A nanobody against a strand edge and its neighboring helix

An exposed strand beside a helix poses a double problem in recognition. The strand offers backbone groups that need hydrogen-bond partners in the right geometry, while the surface alongside mixes nonpolar side chains with glutamates and lysines, whose charges are costly to bury. The DUF3858 domain-containing protein from Flavobacterium presented such a site to a nanobody. All structures here were computed, and every verdict on binding came from a prediction of the interface, not from a measurement.

Target sequence, possibly a single domain of the protein: MLFFLNEKNPFKQEKREYPVDFGFPFAKRYAITITLPDNFEVENLPKSLGLIMEDNLGVFKFDVAVVDKKIQLSMIHQINEAIFPVDKYEMLKEYYKTMIAKQTEKIVLKRI

Starting nanobody: QVQLVESGGGSVQAGGSLRLSCAASGRTISTYTMAWFRQAPGKERENVAVISPRGNLKYYAESVKGRFTISRDNAKNTVYLQMNSLKPEDTAVYYCAAKRDFGPLSWKESEYSYWGQGTQVTVSS

Predicted structure:
Amino acid sequence: MLFFLNEKNPFKQEKREYPVDFGFPFAKRYAITITLPDNFEVENLPKSLGLIMEDNLGVFKFDVAVVDKKIQLSMIHQINEAIFPVDKYEMLKEYYKTMIAKQTEKIVLKRI
Amino acid sequence: QVQLVESGGGSVQAGGSLRLSCAASGRTISTYTMAWFRQAPGKERENVAVISPRGNLKYYAESVKGRFTISRDNAKNTVYLQMNSLKPEDTAVYYCAAKRDFGPLSWKESEYSYWGQGTQVTVSS
């Protein structure tokens, strides 16, 4: 099963000469429940994790569990500053790459 | 060629603390992503924490978040794992690992090229 979120990494440049401006601090929260068919069970789940930037600049949290034949997934992507100086660009790029890699991990089901 | 040596393991009662160190030699690790993995008896090796080259981005497995802190001192070519509020399920051999190329922080052991020999941590109830 392909887990799909529409996040794209906006930071494609290798280097940057001016600050990243988000305009405002923000948080994106997702809650998804997937009900399994009666003849399937989860073979593999992505692992839950936390990804933390220094100085409380941002956090990504990914939680996934199976409860009563339902896959419950939640994500928080939070940016706590509007403007990131140039010296933070590499960290932001790595943060987004890591978050997107996690969001695109697959949930594997098997037929019972 | 990077050589990694873990230290600081030992036995401690539940609720206690330990600090692991990973000393690197042969090459500076300041441009490497560094991680701690652990392997409990009879289980597959799993990622515990990851730290970016500059130390400004950190990843934690949910099972240790809030209890463990990864850090690095690039001047000493060393990575640390501070382990607080230890539980019996934290009993494992802990490995330091280095990722030699650029890319996102990775929890996958297959992406790590250099490994230490491990240090035993035992948490008794």
């Amino acid at each position: 099963m392909l887990f799909f979120l529409n996040e794209k990494n906006p930071f494609k440049q290798e280097k940057r000469e001016y600050p990243v401006d988000f305009g405002f601090p923000f948080a994106k929260r997702y809650a998804i429940t997937i009900t399994l068919p009666d003849n399937f069970e989860v073979e593999n789940l992505p692992k839950s994790l936390g990804l933390i930037m220094e100085d409380n600049l941002g956090v990504f949290k990914f939680d996934v569990a199976v409860v009563d034949k339902k896959i419950q997934l939640s994500m928080i992507h939070q940016i706590n500053e509007a403007i990131f100086p140039v010296d933070k660009y590499e960290m932001l790029k790595e943060y987004y790459k890591t978050m997107i890699a996690k969001q695109t991990e697959k949930i594997v089901l098997k037929r019972i | 060629q990077v050589q990694l040596v873990e230290s600081g393991g030992g036995s401690v009662q539940a609720g206690g603390s330990l600090r692991l160190s990973c000393a690197a030699s042969g090459r500076t690790i300041s441009t490497y992503t560094m991680a701690w993995f652990r392997q409990a008896p009879g289980k597959e090796r799993e990622n515990v924490a990851v730290i970016s080259p500059r130390g400004n981005l950190k990843y934690y497995a949910e099972s240790v978040k809030g209890r463990f802190t990864i850090s690095r001192d690039n001047a000493k070519n060393t990575v640390y794992l501070q382990m607080n509020s230890l539980k019996p399920e934290d009993t494992a051999v802990y490995y330091c690992a280095a990722k030699r190329d650029f890319g996102p922080l990775s929890w996958k052991e297959s992406e790590y090229s250099y490994w230490g020999q491990g240090t035993q941590v035992t948490v008794s109830s």

In the starting model, the binder's CDR2 loop and adjoining framework ran along the target strand. Binder N56, K58, Y60 and E62 paired, backbone to backbone, with target E54, I52, G50 and S48, respectively. Binder L57 lay between strand and helix, while P104, L105 and W107 in CDR3 met the helix. Each variant was made from the current lead, the best design up to that point, which at first was this starting nanobody.

The first variant combined N to L at position 56, L to V at position 57, K to R at position 58 and L to K at position 105, and was expected to hurt binding severely. Binder N56 had rested against target E54 and M91, and binder L57 against target L51, M53, E94 and Y95. Afterward, the nanobody could not be placed reliably. The shorter valine may have underfilled leucine's space, but the four mutations could not be judged separately.

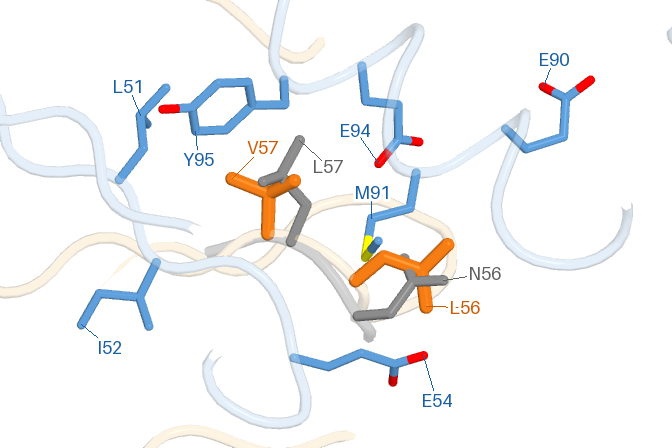
L to V at position 57 and N to L at position 56 near target L51, E54, M91 and Y95, with old side chains gray, new ones orange and target residues blue. Each close-up shows one of several predicted models, with close polar atoms joined by dashes; a bond that most other predictions lack is treated as absent in the text.

A large loss was predicted for N to R at position 56, L to W at position 57, F to K at position 102 and W to T at position 107. Binder W107 had lain against target A101, K102 and E105, hydrogen bonding to the last, whereas binder F102 had no persistent partner. No dependable complex emerged. Adding bulk in CDR2 while removing it from CDR3 may have disturbed both halves of the interface.

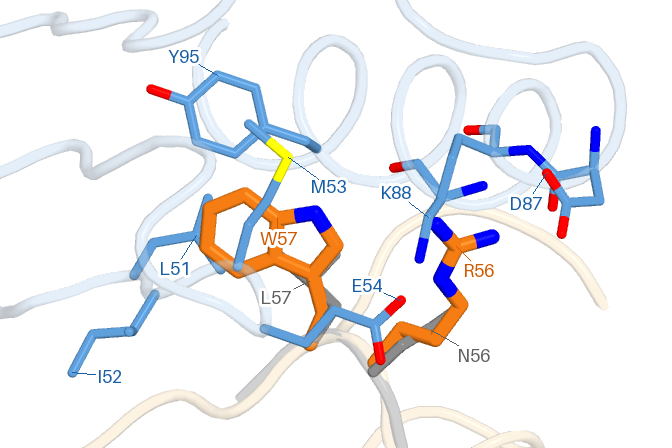
L to W at position 57 and N to R at position 56, overlaid on the lead's pose near target L51, M53, E54 and M91.

L to P at position 105, made alone, was expected to hurt greatly. The leucine's backbone had hydrogen bonded to target T98, and with proline the binder found no convincing position. Proline lacks an amide hydrogen and restricts backbone rotation, so it could have removed that bond or reshaped CDR3.

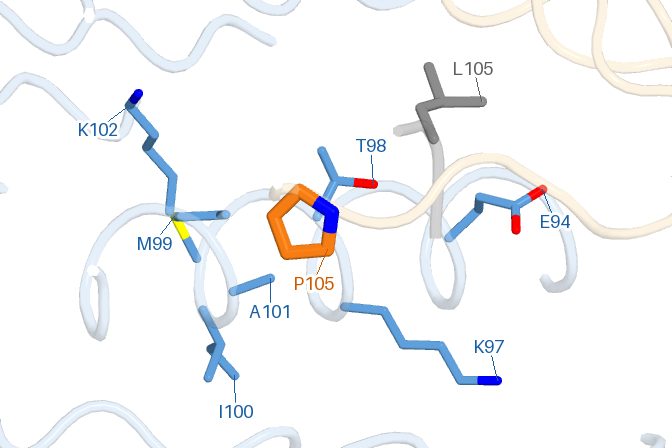
L to P at position 105, overlaid on the lead's pose near target E94, K97, T98 and A101.

Changing L to W at position 57 also hurt predicted binding badly. Leucine had fitted between L51 and M53 on the target strand and E94 and Y95 on the helix, but tryptophan gave no trustworthy arrangement. Both are hydrophobic, so the likely difficulty was the size and rigidity of the indole ring.

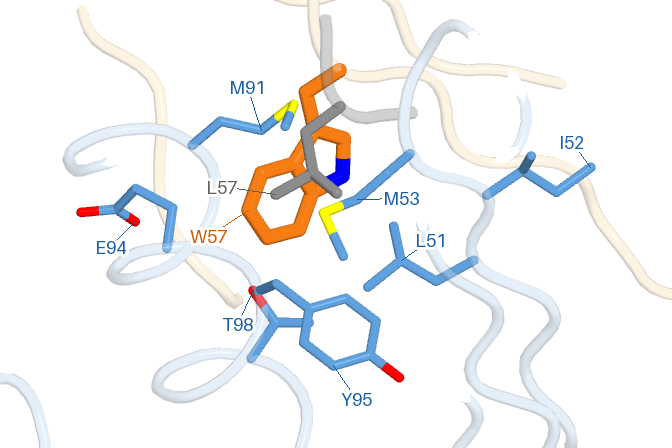
L to W at position 57 among target L51, M53, E94 and Y95.

G to Y at position 103 was expected to hurt. This CDR3 glycine had only grazed target E94, whereas tyrosine leaned on target E94 and K97. The backbone of binder L105 gained a hydrogen bond to target E94, but binder P104 lost its contact with target T98. The loop may have shifted unfavorably to accommodate the ring, and the starting design remained the lead.

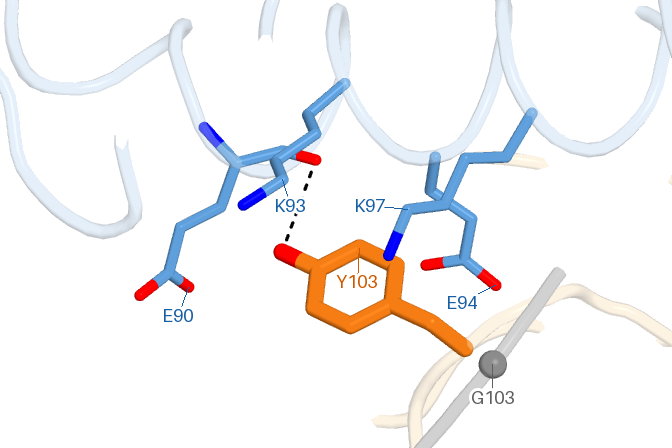
G to Y at position 103 beside target E90, K93, E94 and K97.

Together, R to K at position 54 and F to T at position 102 were expected to help. Neither original residue had held a steady contact. Now K54 in CDR2 formed a salt bridge with target E90, and T102 in CDR3 brushed target E94. Since arginine is also positive, lysine's shape may have suited the acid better, although removing the phenyl ring could also have contributed. Both mutations entered the current lead.

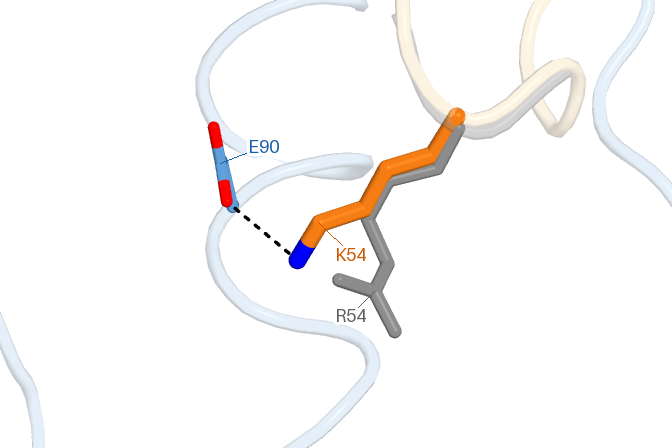
R to K at position 54 with target E90.

The combination of N to Y at position 56, K to I at position 58, Y to F at position 59 and W to D at position 107 was expected to hurt sharply. The original CDR2 residues had followed the strand, with binder Y59 against target L49, but the variant's placement was too uncertain to interpret. Crowding near target M91 and an acid brought toward target E105 were both possible causes.

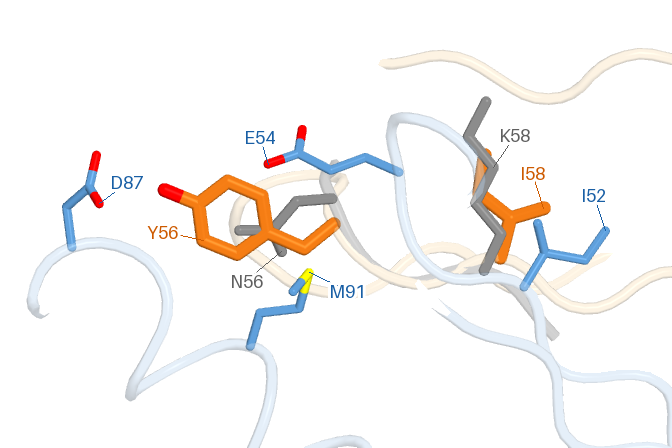
N to Y at position 56 and K to I at position 58 near target I52, E54, D87 and M91.

Pairing K to T at position 54 with G to S at position 103 hurt modelled binding. The short, neutral threonine lost the salt bridge to target E90, while serine skimmed target E94 much as glycine had. The missing ion pair was the simplest explanation, though a cost from replacing the flexible glycine could not be excluded.

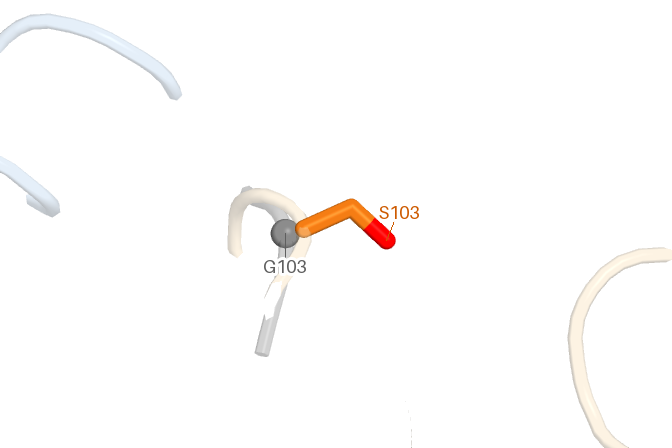
G to S at position 103, with no target residue near enough to draw.

On its own, K to E at position 54 was expected to hurt. The salt bridge with target E90 disappeared, and glutamate found no lasting partner. This single mutation suggested that lysine was useful beside the target's acid, although lost attraction could not be separated from added repulsion.

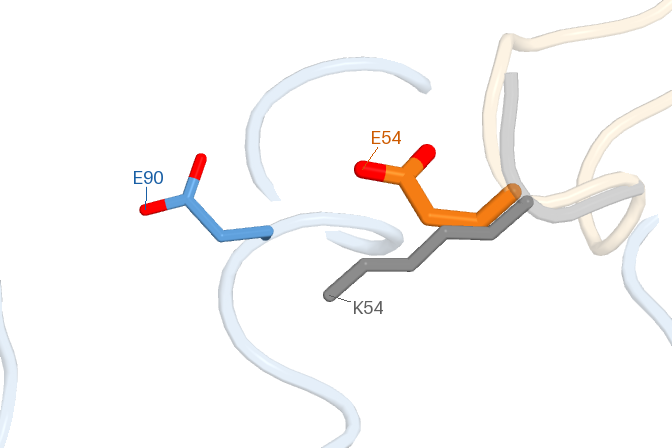
K to E at position 54 with target E90.

R to E at position 100 left the prediction essentially unchanged, and the current lead was kept. Neither side chain at this CDR3 position engaged the target consistently. Unlike the charge reversal at position 54, this one broke no interaction across the interface, which probably explained the tolerance.

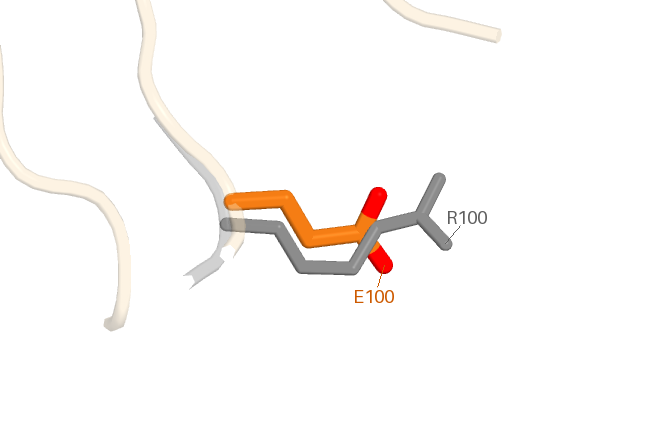
R to E at position 100, with no target residue within drawing range.

S to T at position 52 with N to M at position 56 was expected to do considerable harm. In CDR2, S52 had lightly touched target E94, and N56 had sat against target E54 and M91. The variant had no well-defined binding mode. Every replacement of binder N56 had accompanied a large predicted loss, but always alongside other mutations, so threonine's extra methyl group also remained a suspect.

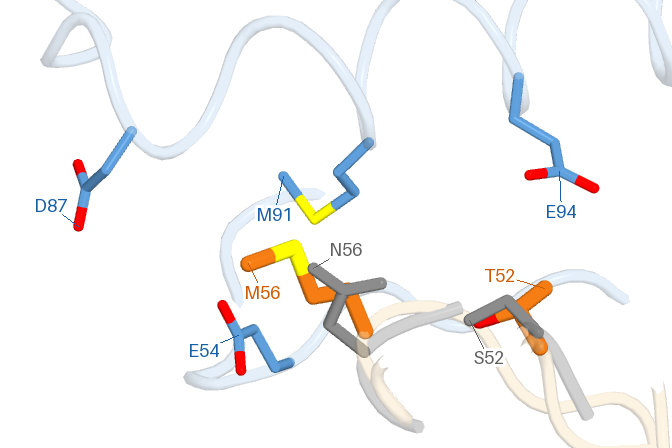
N to M at position 56 and S to T at position 52 near target E54, D87, M91 and E94.

With K to P at position 58, predicted binding suffered greatly. The lysine had paired through its backbone with target I52, and the proline variant could not be positioned with confidence. Proline cannot donate a backbone hydrogen bond and fits poorly within a strand, so it probably interrupted the pairing between the chains.

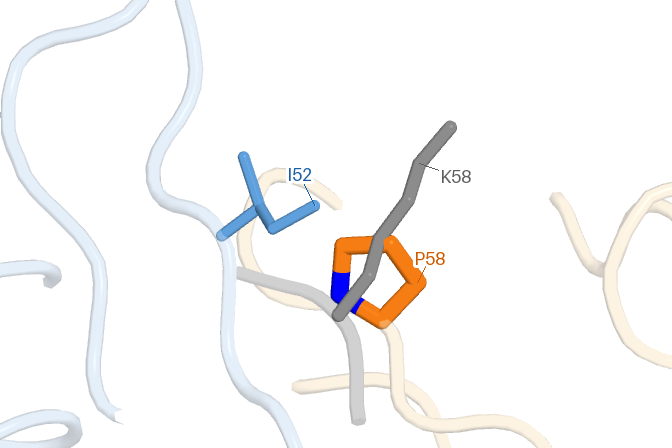
K to P at position 58 opposite target I52.

D to S at position 101 was expected neither to help nor to hurt, and was not kept. Both residues at this CDR3 position lacked a stable target contact, so the negative charge seemed to matter little to recognition.

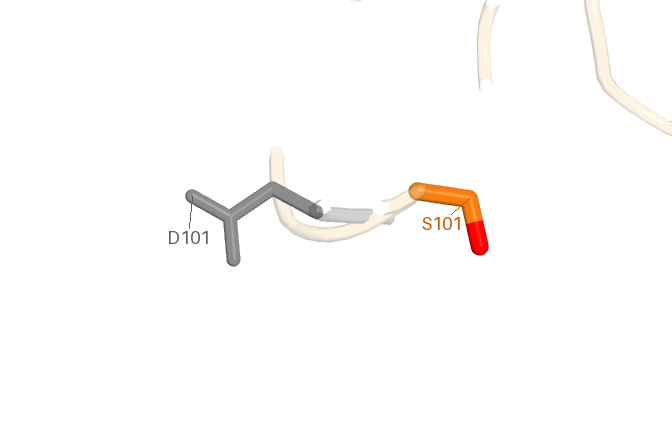
D to S at position 101, with no target residue close enough to appear.

Another variant carried P to M at position 53, L to P at position 57, P to T at position 104 and W to I at position 107, and was expected to hurt severely. Binder P53 had no regular partner, but L57 had spanned strand and helix, and P104 and W107 had rested on the helix. No credible complex remained. Proline within the pairing segment was a plausible cause, though not an isolated one.

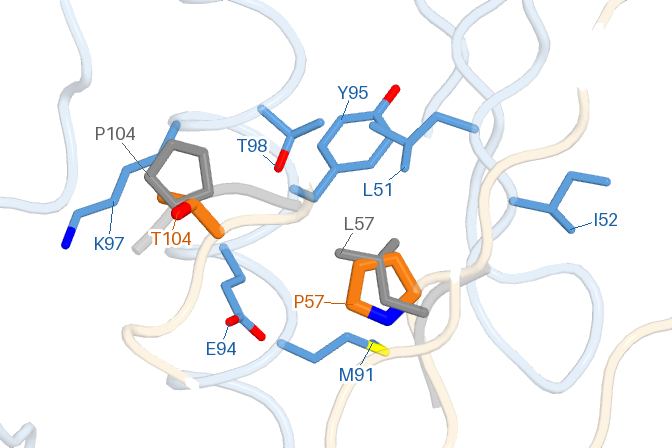
L to P at position 57 and P to T at position 104, overlaid on the lead's pose near target L51, Y95, K97 and T98.

S to N at position 52 was expected to help. Where serine had scarcely reached target E94, asparagine lay against it and formed a hydrogen bond. Its longer side chain ends in an amide, a good donor for a carboxylate, and apparently closed the gap. Binder P104 also gained contact with target A101. The mutation joined K54 and T102 in the current lead.

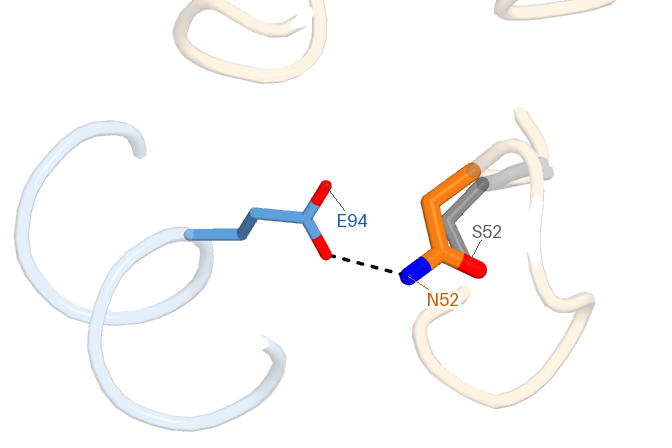
S to N at position 52 beside target E94.

L to Y at position 57 hurt the computed binding by a wide margin. The nanobody adopted a different pose, in which tyrosine touched target E54 instead of leucine's partners L51, M53, E94 and Y95. Taken with the tryptophan result, this suggested that the space between strand and helix did not readily accept a large aromatic ring.

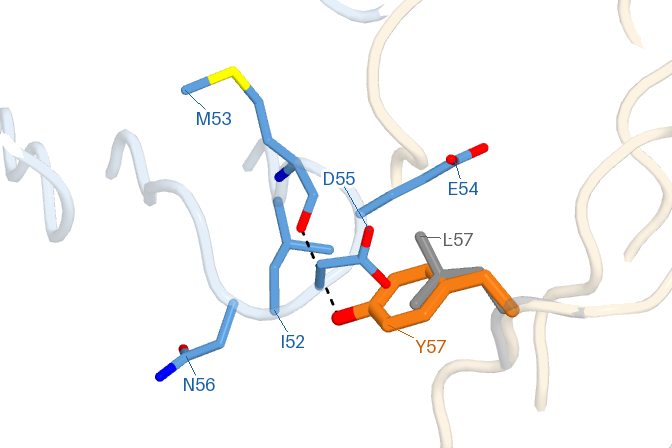
L to Y at position 57, with the lead overlaid on the variant's pose near target I52, M53, E54 and D55.

K to I at position 58 and W to R at position 107 were jointly expected to hurt a great deal. Isoleucine preserved the backbone bond to target I52. Arginine, however, left tryptophan's partners, target A101, K102 and E105, to lie against target K47 and bond to the backbone of target S48.

The strand contacts changed too. Binder N56 gained a hydrogen bond to target E54 and binder Y59 met target G50, but binder Y60 lost its backbone bond to that glycine, and binder E62 no longer rested on target S48. The new contacts apparently did not compensate for a poorer hold on both helix and strand.

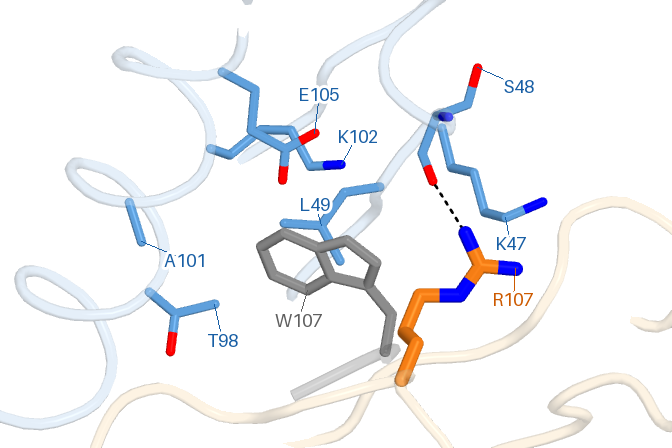
W to R at position 107 with target K47, S48, A101, K102 and E105.

A steep drop in binding was predicted for L to H at position 57 with L to I at position 105, and the resulting complex was unreliable. Histidine would have put a polar ring beside target L51, M53 and Y95, while isoleucine, which branches close to the backbone, might have disturbed the bond to target T98. Either could have been responsible.

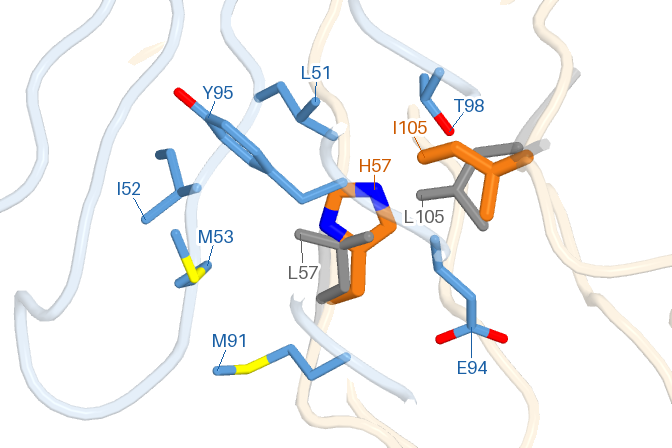
L to H at position 57 and L to I at position 105, overlaid on the lead's pose near target L51, M53, Y95 and T98.

Four CDR3 mutations, D to S at position 101, P to S at position 104, S to I at position 106 and Y to K at position 112, were together expected to help, and all were kept. Binder S106 had made no sustained contact, but isoleucine settled against target T98, A101 and K102. Binder S104 retained proline's contact with target K97 and gave up those with T98 and A101. Binder S101 just reached target E94, and position 112 stayed out of the interface.

Elsewhere, binder N56 gained a hydrogen bond to target E54, and the backbone of binder T102 bonded to target K97, while binder W107 lost its hold on target K102 and E105. Threonine, alanine and the stem of lysine all offer nonpolar carbon, so isoleucine plausibly covered this stretch of helix well, although no variant tested it alone.

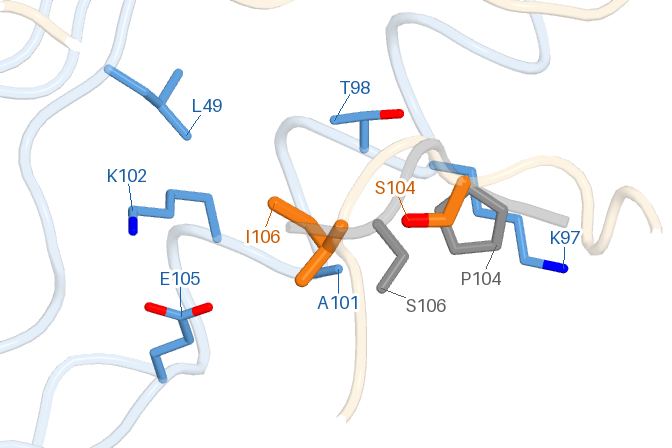
P to S at position 104 and S to I at position 106 near target K97, T98, A101 and K102.

This last variant was the best overall, and was predicted to bind far better than the start. Its confidently modelled interface included the new N52, K54, T102, S104 and I106, and it also carried S101 and K112. In this model, binder K54 hydrogen bonded to the backbone of target D87 rather than pairing with target E90, and binder W107 was no longer among the steady contacts.

Final nanobody: QVQLVESGGGSVQAGGSLRLSCAASGRTISTYTMAWFRQAPGKERENVAVINPKGNLKYYAESVKGRFTISRDNAKNTVYLQMNSLKPEDTAVYYCAAKRSTGSLIWKESEKSYWGQGTQVTVSS

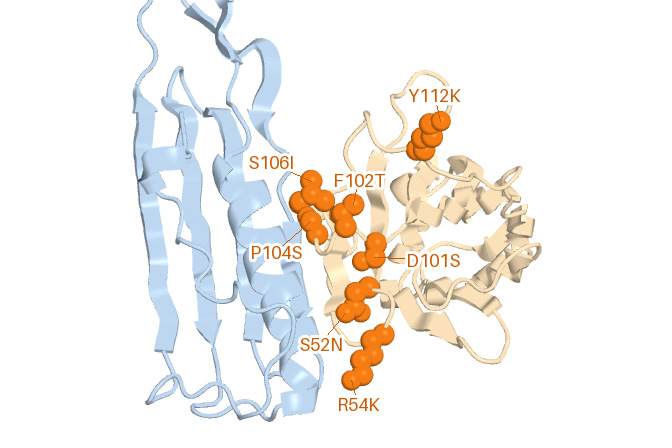
The whole final complex, with the target pale blue, the binder pale orange and side chains that differ from the start as orange spheres.

The predictions favored a binder that paired its backbone with the target strand through positions 56, 58 and 60, with leucine at 57 filling the space beside the helix. Asparagine at 56 and tyrosines at 59 and 60 remained in every lead, though none was tested alone. Toward the acidic part of the helix, the preferred binder residues were asparagine at 52, bonding to target E94, and lysine at 54. Farther along, the best design used backbone hydrogen bonds from positions 102 and 105 and an aliphatic side chain at 106. Replacing binder W107 always accompanied a large predicted loss, but only in combinations, so its necessity remained uncertain.

The predictions argued against proline at binder positions 58 and 105, large aromatic rings at 57, an acid at 54 and tyrosine at 103, while single changes of charge at 100 and 101 made little difference. Overall, they favored undisturbed backbone pairing, closely fitting aliphatic side chains and polar groups long enough to reach their partners.